Interviewer: The target is 7-carboxy-7-deazaguanine synthase (QueE) from Hyperthermus butylicus.

Target sequence: MSRSARRKTSALNTVLRVVEVFASIQGEGPFTGTYSVFVRLAGCNLRCPFCDTRYAWSLEAGKPLGVEELVEEIARYEPSLVVITGGEPLLQRHPLNSLVEGLESLGLRVQLETNGILPAPARDEQLWRVYHVVSPKDVPVRVPGAKLHPSWVDYARATGRAWFKFLVANEQHVREVAEYVAKLGIPRSRVYIMPLTPEKLDMKELLELHSRIASLAVKWRLNFSPRLHLLVQLP

Starting minibinder: SDEFKKRFEEVVRKMEELIRRYEETGDEKYLEEALRLAEEAVRLARESGDPELISEALNLLAIVLFLLGRFEEADRVLEEAYKIWEEH

The two are predicted to dock like this:
Amino acid sequence: MSRSARRKTSALNTVLRVVEVFASIQGEGPFTGTYSVFVRLAGCNLRCPFCDTRYAWSLEAGKPLGVEELVEEIARYEPSLVVITGGEPLLQRHPLNSLVEGLESLGLRVQLETNGILPAPARDEQLWRVYHVVSPKDVPVRVPGAKLHPSWVDYARATGRAWFKFLVANEQHVREVAEYVAKLGIPRSRVYIMPLTPEKLDMKELLELHSRIASLAVKWRLNFSPRLHLLVQLP
Amino acid sequence: SDEFKKRFEEVVRKMEELIRRYEETGDEKYLEEALRLAEEAVRLARESGDPELISEALNLLAIVLFLLGRFEEADRVLEEAYKIWEEH
Repeated sequence: MSRSARRKTSALNTVLRVVEVFASIQGEGPFTGTYSVFVRLAGCNLRCPFCDTRYAWSLEAGKPLGVEELVEEIARYEPSLVVITGGEPLLQRHPLNSLVEGLESLGLRVQLETNGILPAPARDEQLWRVYHVVSPKDVPVRVPGAKLHPSWVDYARATGRAWFKFLVANEQHVREVAEYVAKLGIPRSRVYIMPLTPEKLDMKELLELHSRIASLAVKWRLNFSPRLHLLVQLP
Repeated sequence: SDEFKKRFEEVVRKMEELIRRYEETGDEKYLEEALRLAEEAVRLARESGDPELISEALNLLAIVLFLLGRFEEADRVLEEAYKIWEEH
């Protein structure tokens, strides 16, 4: 088999369309505060009006990168966590599984961020063994077409490796989240509420919003997620 | 509206099974059939007049188009879904 033919086959399974790779702190969810490398994959199957990363919506925003080259780039940062985000990373599921395999071979810990519309990992996928923070967009923010796939609840129960993170602006939103997770059978220990941050908040407003949502998390016995990277002005 | 929704759900279920079979086999004929079902889902959703159903169908069509490597078409479909969102 020629070197050209082998590379073409490898490209179908080992190329990702990547918007950016950068080092920062994981600012959200159960791994808040961890030194991380972020891999932002291109393409999203939603167009949320509150999205902070609209530049990643189109797959054409991403450069094609070989998985092996990407693993080497990530490893140079010596991360404590690799955060795979996007857009919606599961749109590139096949090469994503190859990336996870490469990262795990180096002993790197991986967390995926997903809107949960595509199914949870199957047992025979490399993605089965990584951590997942699932951000449903059907409640309370009600993005049309953003239905959480039911396999994520089953996956969370089977593996203990998934958490559910919800953007909230007020107590009515928190009530809706509480009703939603109760209906789906998601235990409170797996649920995070996080401030829905409008554009152009100053630091005082950002802190006040965090304080308000954190107080609601305590009141409703839910976990609180900051947006720590915004508070400390990191990417 | 219940009848449209029931038909829509049946089409979606078949489409998800075809995508799974494609993921297991690499056989693009499963994606080609999934595309036909996704287009049928969009047609059914438009006939219903339900903006939420239309947006769901367009998201599913975009997923199949992404899997087929038809990225510009997928982006256009998602732009339509966004415009429906803006109107509501």

Designer: All structures and binding outcomes here are computed, not measured.

Interviewer: What comes of changing the binder's leucine 67 to tyrosine and tyrosine 82 to methionine?

Designer: This candidate is a far poorer predicted binder than the start, which remains our reference, the best design so far. Leu67 had no stable contact, and Tyr82 rested against the target's Arg47. No reliable binding arrangement emerges to show which substitution is responsible.

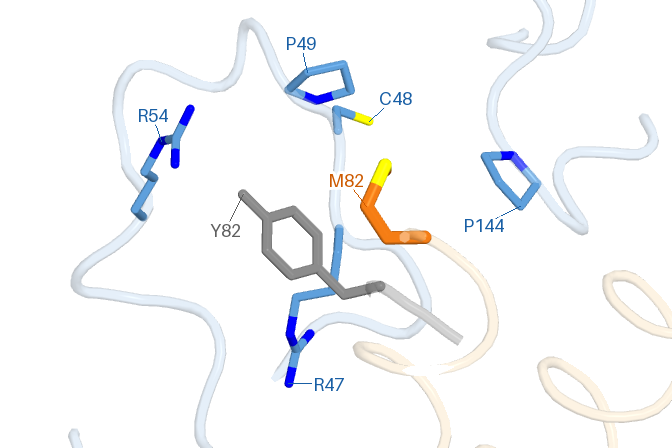
Binder tyrosine 82 to methionine near target Arg47, Pro49 and Pro144, with the old side chain gray, the new orange and target residues blue. Dashes in these pictures mark polar contacts in a single prediction; the description keeps to bonds found in a majority of the models.

Interviewer: And glutamate 16 to asparagine with glutamate 56 to lysine?

Designer: The pair is predicted to be very harmful. Glu16 only grazed target His149, and Glu56 target Gly145 and Lys147. A lysine near Lys147 might be repelled, but the modelled complex is too uncertain to tell.

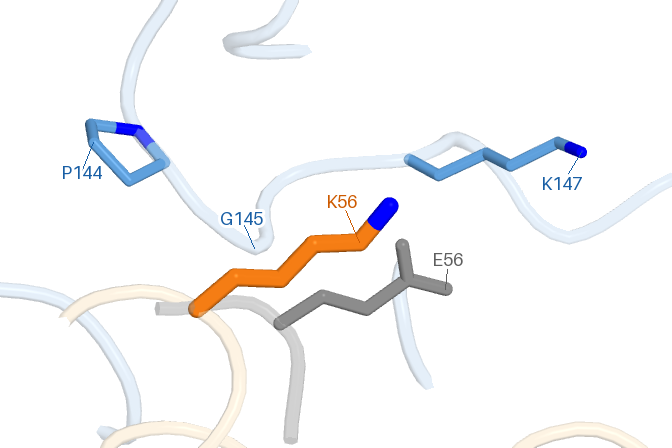
Binder glutamate 56 to lysine, beside target Pro144, Gly145 and Lys147.

Interviewer: What about phenylalanine 71 to tryptophan with tyrosine 82 to methionine?

Designer: That is a slightly better predicted binder and becomes the reference. Trp71 keeps the contact with target Leu59, while the flexible Met82 retains target Arg47 and adds Trp57. The binder shifts, its Asn59 hydrogen-bonding to the target's Pro144 backbone and its Ile63 leaving target Leu118.

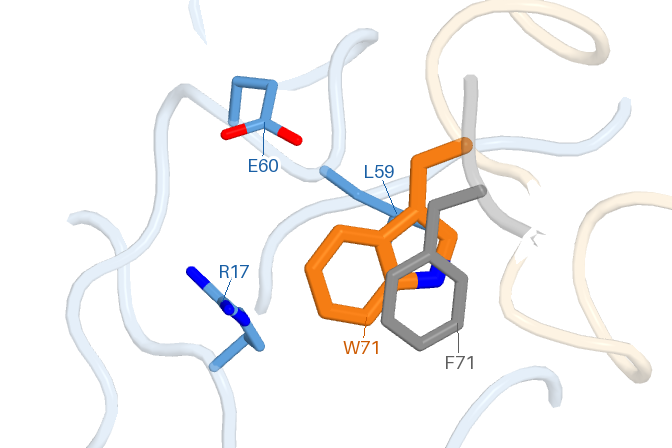
Binder phenylalanine 71 to tryptophan, beside target Arg17, Leu59 and Glu60.

Interviewer: Suppose we change isoleucine 63 to methionine and tryptophan 71 to phenylalanine?

Designer: Predicted binding is about the same, so the reference stays. Ile63 skimmed target Asn45 and Ile117, whereas Met63 lies against Leu91, Arg93 and Leu118. Phe71 meets target Arg17 as well as Leu59. The binder sits differently, and the added contacts bring no net benefit.

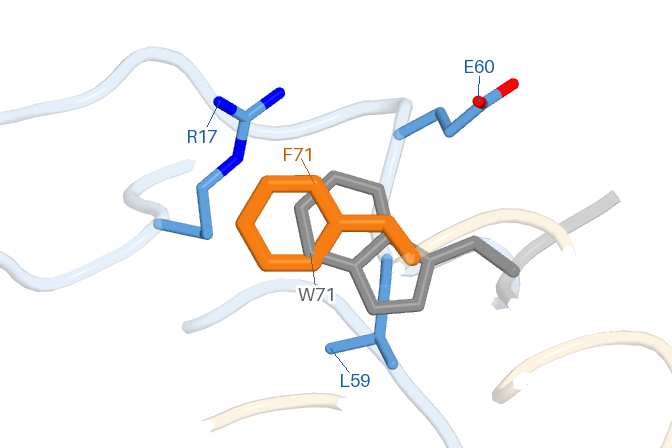
Binder tryptophan 71 to phenylalanine, near target Arg17, Leu59 and Glu60.

Interviewer: How about glutamate 56 to phenylalanine and isoleucine 63 to tyrosine?

Designer: Together they are predicted to be harmful. Phe56 keeps target Gly145 and adds Lys147, and Tyr63 reaches target Leu91 and Leu118. The binder moves, perhaps to accommodate the rings, and its Met82 loses target Trp57.

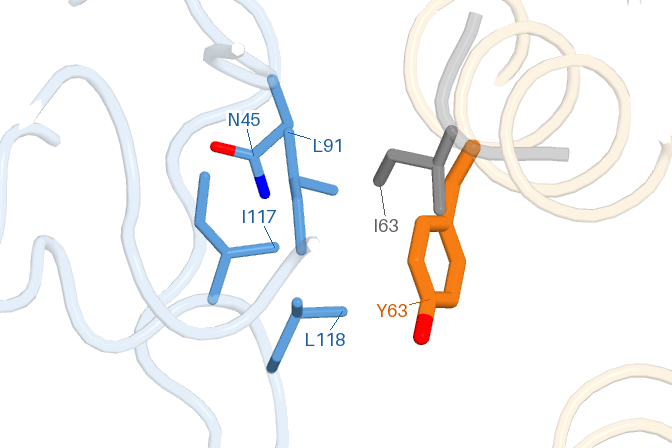
Binder isoleucine 63 to tyrosine, among target Asn45, Leu91, Ile117 and Leu118.

Interviewer: And glutamate 52 to aspartate with tryptophan 71 to phenylalanine?

Designer: This slightly better predicted binder is the new reference. Asp52 gives up a faint contact with target Pro144, and Phe71 stays on target Leu59. As the binder shifts, its Glu16 hydrogen-bonds to target His149, its Ile63 regains target Leu118, and its Asn59 switches from the target's Pro144 backbone to that of Asn45. The gain may come from this repositioning.

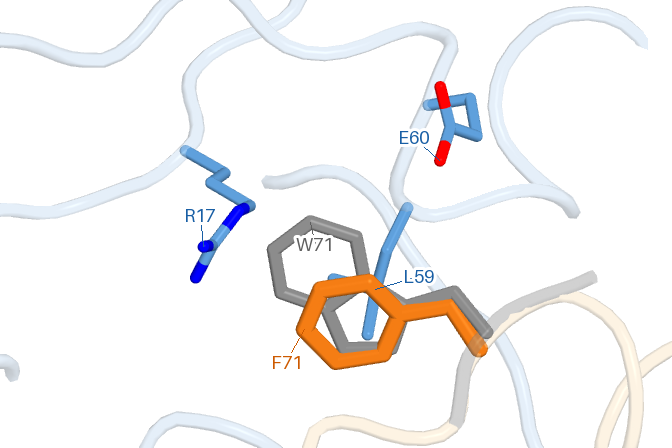
Binder tryptophan 71 to phenylalanine, with target Arg17, Leu59 and Glu60.

Interviewer: What follows from aspartate 52 to glutamate and leucine 67 to tryptophan?

Designer: The candidate is a poorer predicted binder. Neither residue at 52 holds a contact. Leu67 brushed target Leu91, and Trp67 settles against target Leu118, so the contacts don't explain the decline.

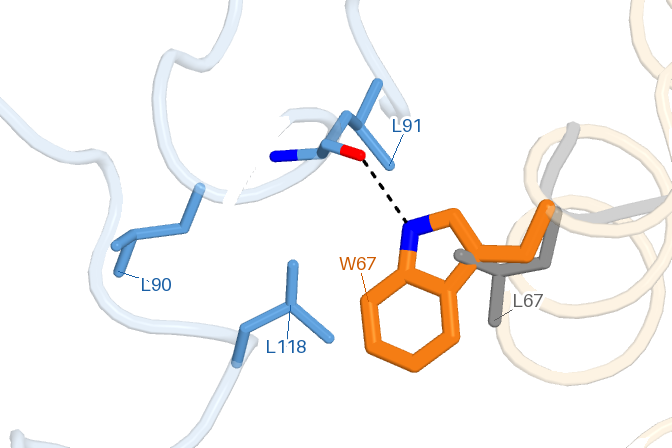
Binder leucine 67 to tryptophan, near target Leu90, Leu91 and Leu118.

Interviewer: What if aspartate 52 to glutamate accompanies phenylalanine 66 to tyrosine?

Designer: That is predicted to be very harmful, leaving no dependable model of the complex. Phe66 nestled against target Cys44 and Leu91, while Asp52 had no lasting partner. I suspect tyrosine's hydroxyl is costly to bury in that nonpolar spot, though the substitution isn't tested alone.

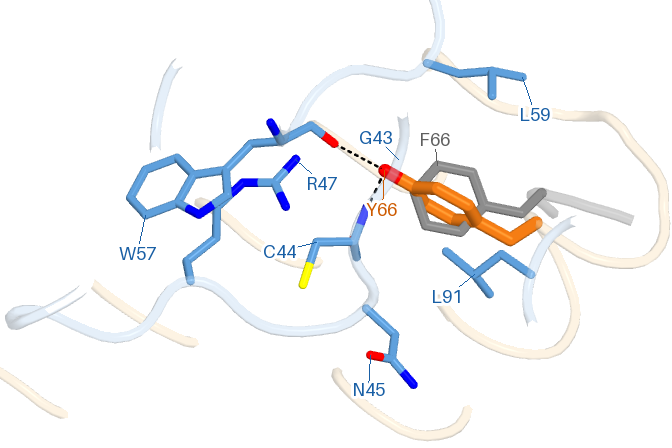
Binder phenylalanine 66 to tyrosine, among target Cys44, Leu59 and Leu91.

Interviewer: How do glutamate 16 to tyrosine and leucine 78 to tyrosine fare?

Designer: They give a poorer predicted binder. Tyr16 trades the hydrogen bond to target His149 for one to the Ile117 backbone, and lies against Leu118, Pro119 and His149. Tyr78 bonds to the target's Asn45 backbone but loses leucine's contact with Arg47. The binder shifts, and its Ser55, Ile63 and Phe66 lose packing, which may outweigh the gains.

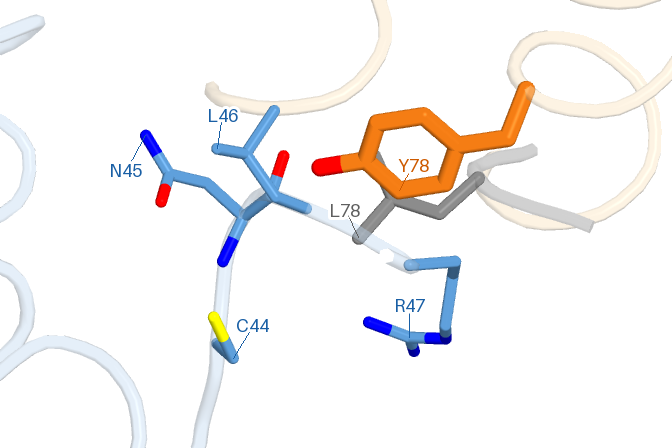
Binder leucine 78 to tyrosine, beside target Asn45 and Arg47.

Interviewer: And aspartate 52 to glutamate with serine 55 to alanine?

Designer: They are predicted to be harmless, without displacing the reference. Position 52 still has no partner, and Ala55 sits against target Pro144 as serine did, suggesting that either small side chain fits.

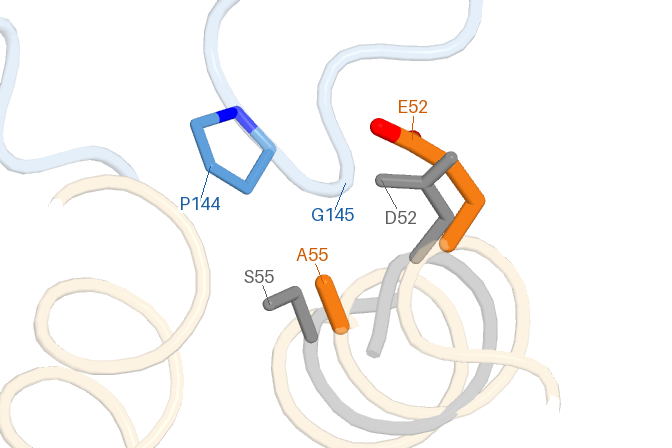
Binder serine 55 to alanine and aspartate 52 to glutamate, with target Pro144 and Gly145.

Interviewer: What about aspartate 52 to glutamate with aspartate 75 to glutamate?

Designer: Predicted binding hardly changes, and the reference stands. Glu52 stays uninvolved, while Glu75 preserves the salt bridge to target Arg47. The negative charge there seems to work at either length.

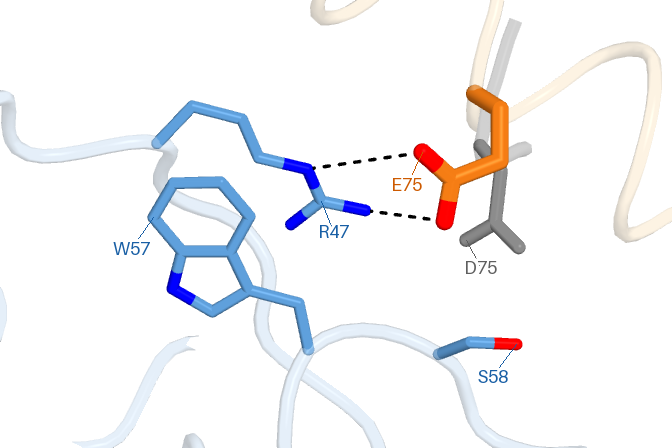
Binder aspartate 75 to glutamate, near target Arg47, Trp57 and Ser58.

Interviewer: What happens with glutamate 24 to arginine, phenylalanine 71 to tryptophan and tryptophan 85 to tyrosine?

Designer: The combination is predicted to be helpful, and all three carry forward. Arg24 just reaches target Asp124, an opposite charge, where glutamate had no contact. The broader Trp71 extends from target Leu59 to Arg17 and Glu60, and Tyr85 keeps a ring on target Pro144. Wider coverage may help, but no single substitution can take the credit.

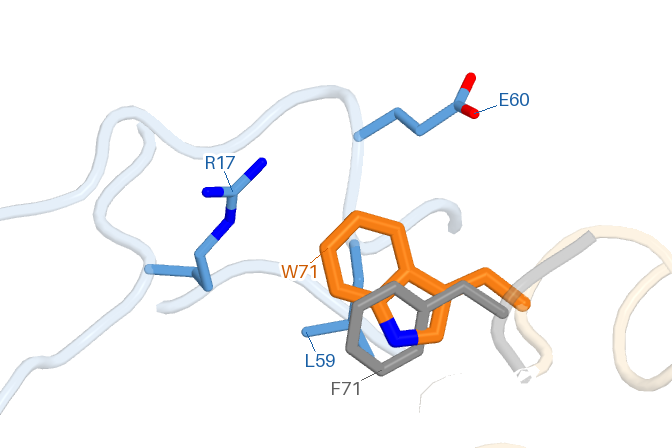
Binder phenylalanine 71 to tryptophan, with target Arg17, Leu59 and Glu60.

Interviewer: And glutamate 23 to tryptophan, tryptophan 71 to methionine and glutamate 72 to tyrosine?

Designer: This candidate is a much poorer predicted binder. Trp23 adds target Leu118 and Pro119 but forfeits the salt bridge to Arg93, and Met71 retains only target Leu59. Those losses, plus binder Asn59's bond to the target backbone, may outweigh Tyr72 replacing a like-charge pairing with a hydrogen bond to target Glu60.

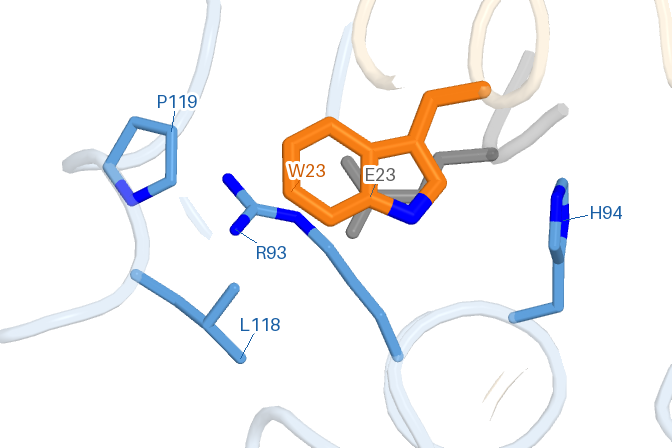
Binder glutamate 23 to tryptophan, among target Arg93, His94, Leu118 and Pro119.

Interviewer: What does methionine 82 to tryptophan do alone?

Designer: It is predicted to be harmless but no improvement, so methionine stays. Trp82 keeps target Pro49 and Pro144 and adds Val143. This spot apparently accepts extra bulk without rewarding it.

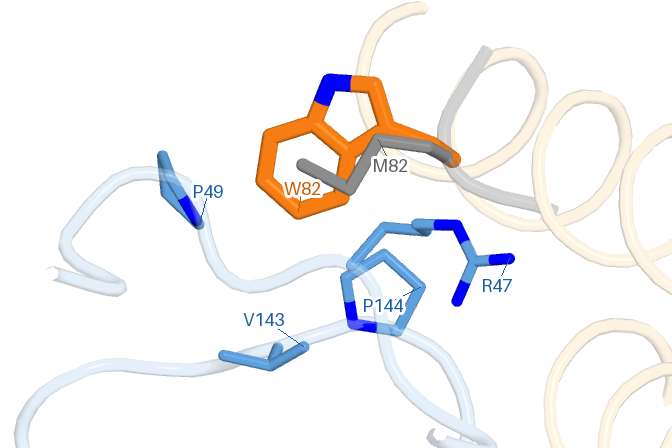
Binder methionine 82 to tryptophan, near target Pro49, Val143 and Pro144.

Interviewer: And alanine 62 to asparagine?

Designer: That lone substitution is predicted to be very harmful. Ala62 had no consistent contact, and Asn62 merely grazes target Asn45. Meanwhile binder Phe66 exchanges target Cys44 for Gly43, and binder Trp71 loses target Arg17. A larger, polar side chain may disturb the neighboring packing.

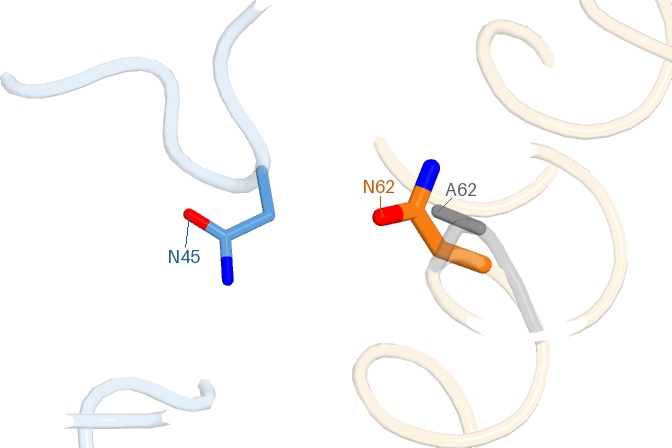
Binder alanine 62 to asparagine, beside target Asn45.

Interviewer: How about glutamate 16 to leucine with glutamate 56 to tyrosine?

Designer: The result is a far better predicted binder, which becomes the reference. The glutamates only skimmed target His149, Gly145 and Lys147. Now Leu16 rests on target Pro119 and Tyr56 on target Lys147, while binder Glu23 gains a backbone hydrogen bond with target His94. Proline's ring and lysine's carbon chain offer nonpolar surface, which plausibly suits the new pair.

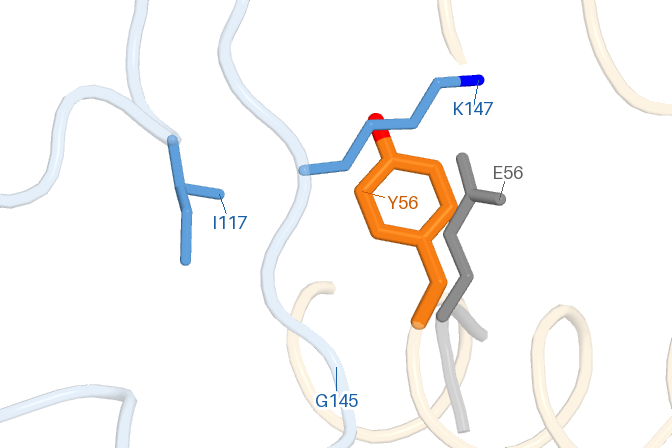
Binder glutamate 56 to tyrosine, near target Ile117, Gly145 and Lys147.

Interviewer: And serine 55 to leucine with asparagine 59 to histidine?

Designer: These are predicted to be very harmful. Leu55 still touches target Pro144 but loses serine's hydrogen bond to the Gly145 backbone. Asn59 bonded to both the backbone and side chain of target Asn45, whereas His59 meets target Leu46 and bonds to the Pro144 backbone. The binder shifts, suggesting that the larger residues don't fit this close approach.

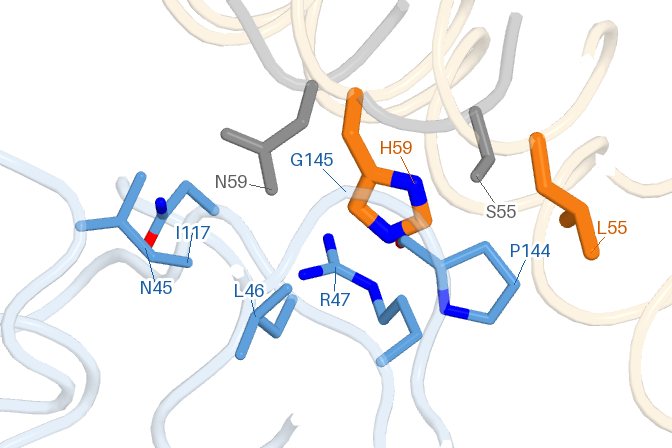
Binder asparagine 59 to histidine and serine 55 to leucine, among target Asn45, Leu46, Pro144 and Gly145.

Interviewer: Which candidate is best overall?

Designer: The one that introduces Leu16 and Tyr56, a far better predicted binder than the start. It also inherits Arg24, Asp52, Trp71, Met82 and Tyr85.

Final sequence: SDEFKKRFEEVVRKMLELIRRYERTGDEKYLEEALRLAEEAVRLARESGDPDLISYALNLLAIVLFLLGRWEEADRVLEEAMKIYEEH

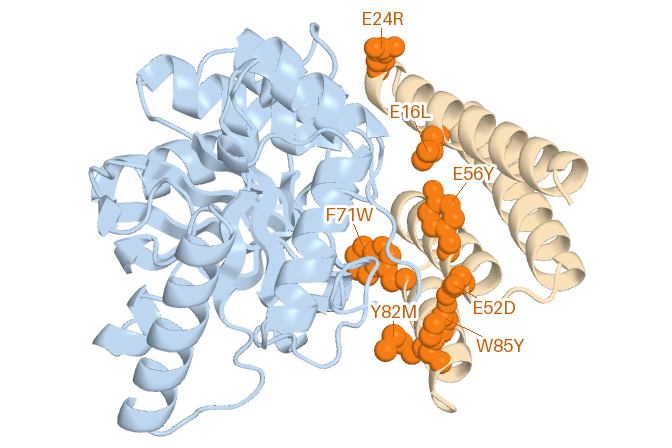
The final complex, with the target pale blue, the binder pale orange and side chains that differ from the start as orange spheres.

Interviewer: So what does this target want from a binder?

Designer: On the binder's third helix, the predictions favor a small residue at 55, Asn59 hydrogen-bonding to target Asn45, and nonpolar Ile63 and Phe66 against the target's Leu59, Leu91 and Leu118. They also favor Tyr56 on target Lys147, paired with the first helix's Leu16 on target Pro119.

That first helix supplies complementary charges too: Glu23 for target Arg93, and Arg20 and Arg24 for the target's acidic Asp124 and Glu125 patch. On the fourth helix, the preference is for an aromatic at 71 over target Leu59, an acid at 75 and leucine at 78 beside target Arg47, and methionine or a ring at 82 with a ring at 85 near target Pro144.

The predictions disfavor asparagine in place of the binder's Ala62. Less certainly, because these come with other substitutions, they disfavor tyrosine at 63, 66 or 78, large rings at 67, lysine at 56, bulk at 55 and 59, and losing the acid at 23. Extra contacts alone don't ensure better predicted binding.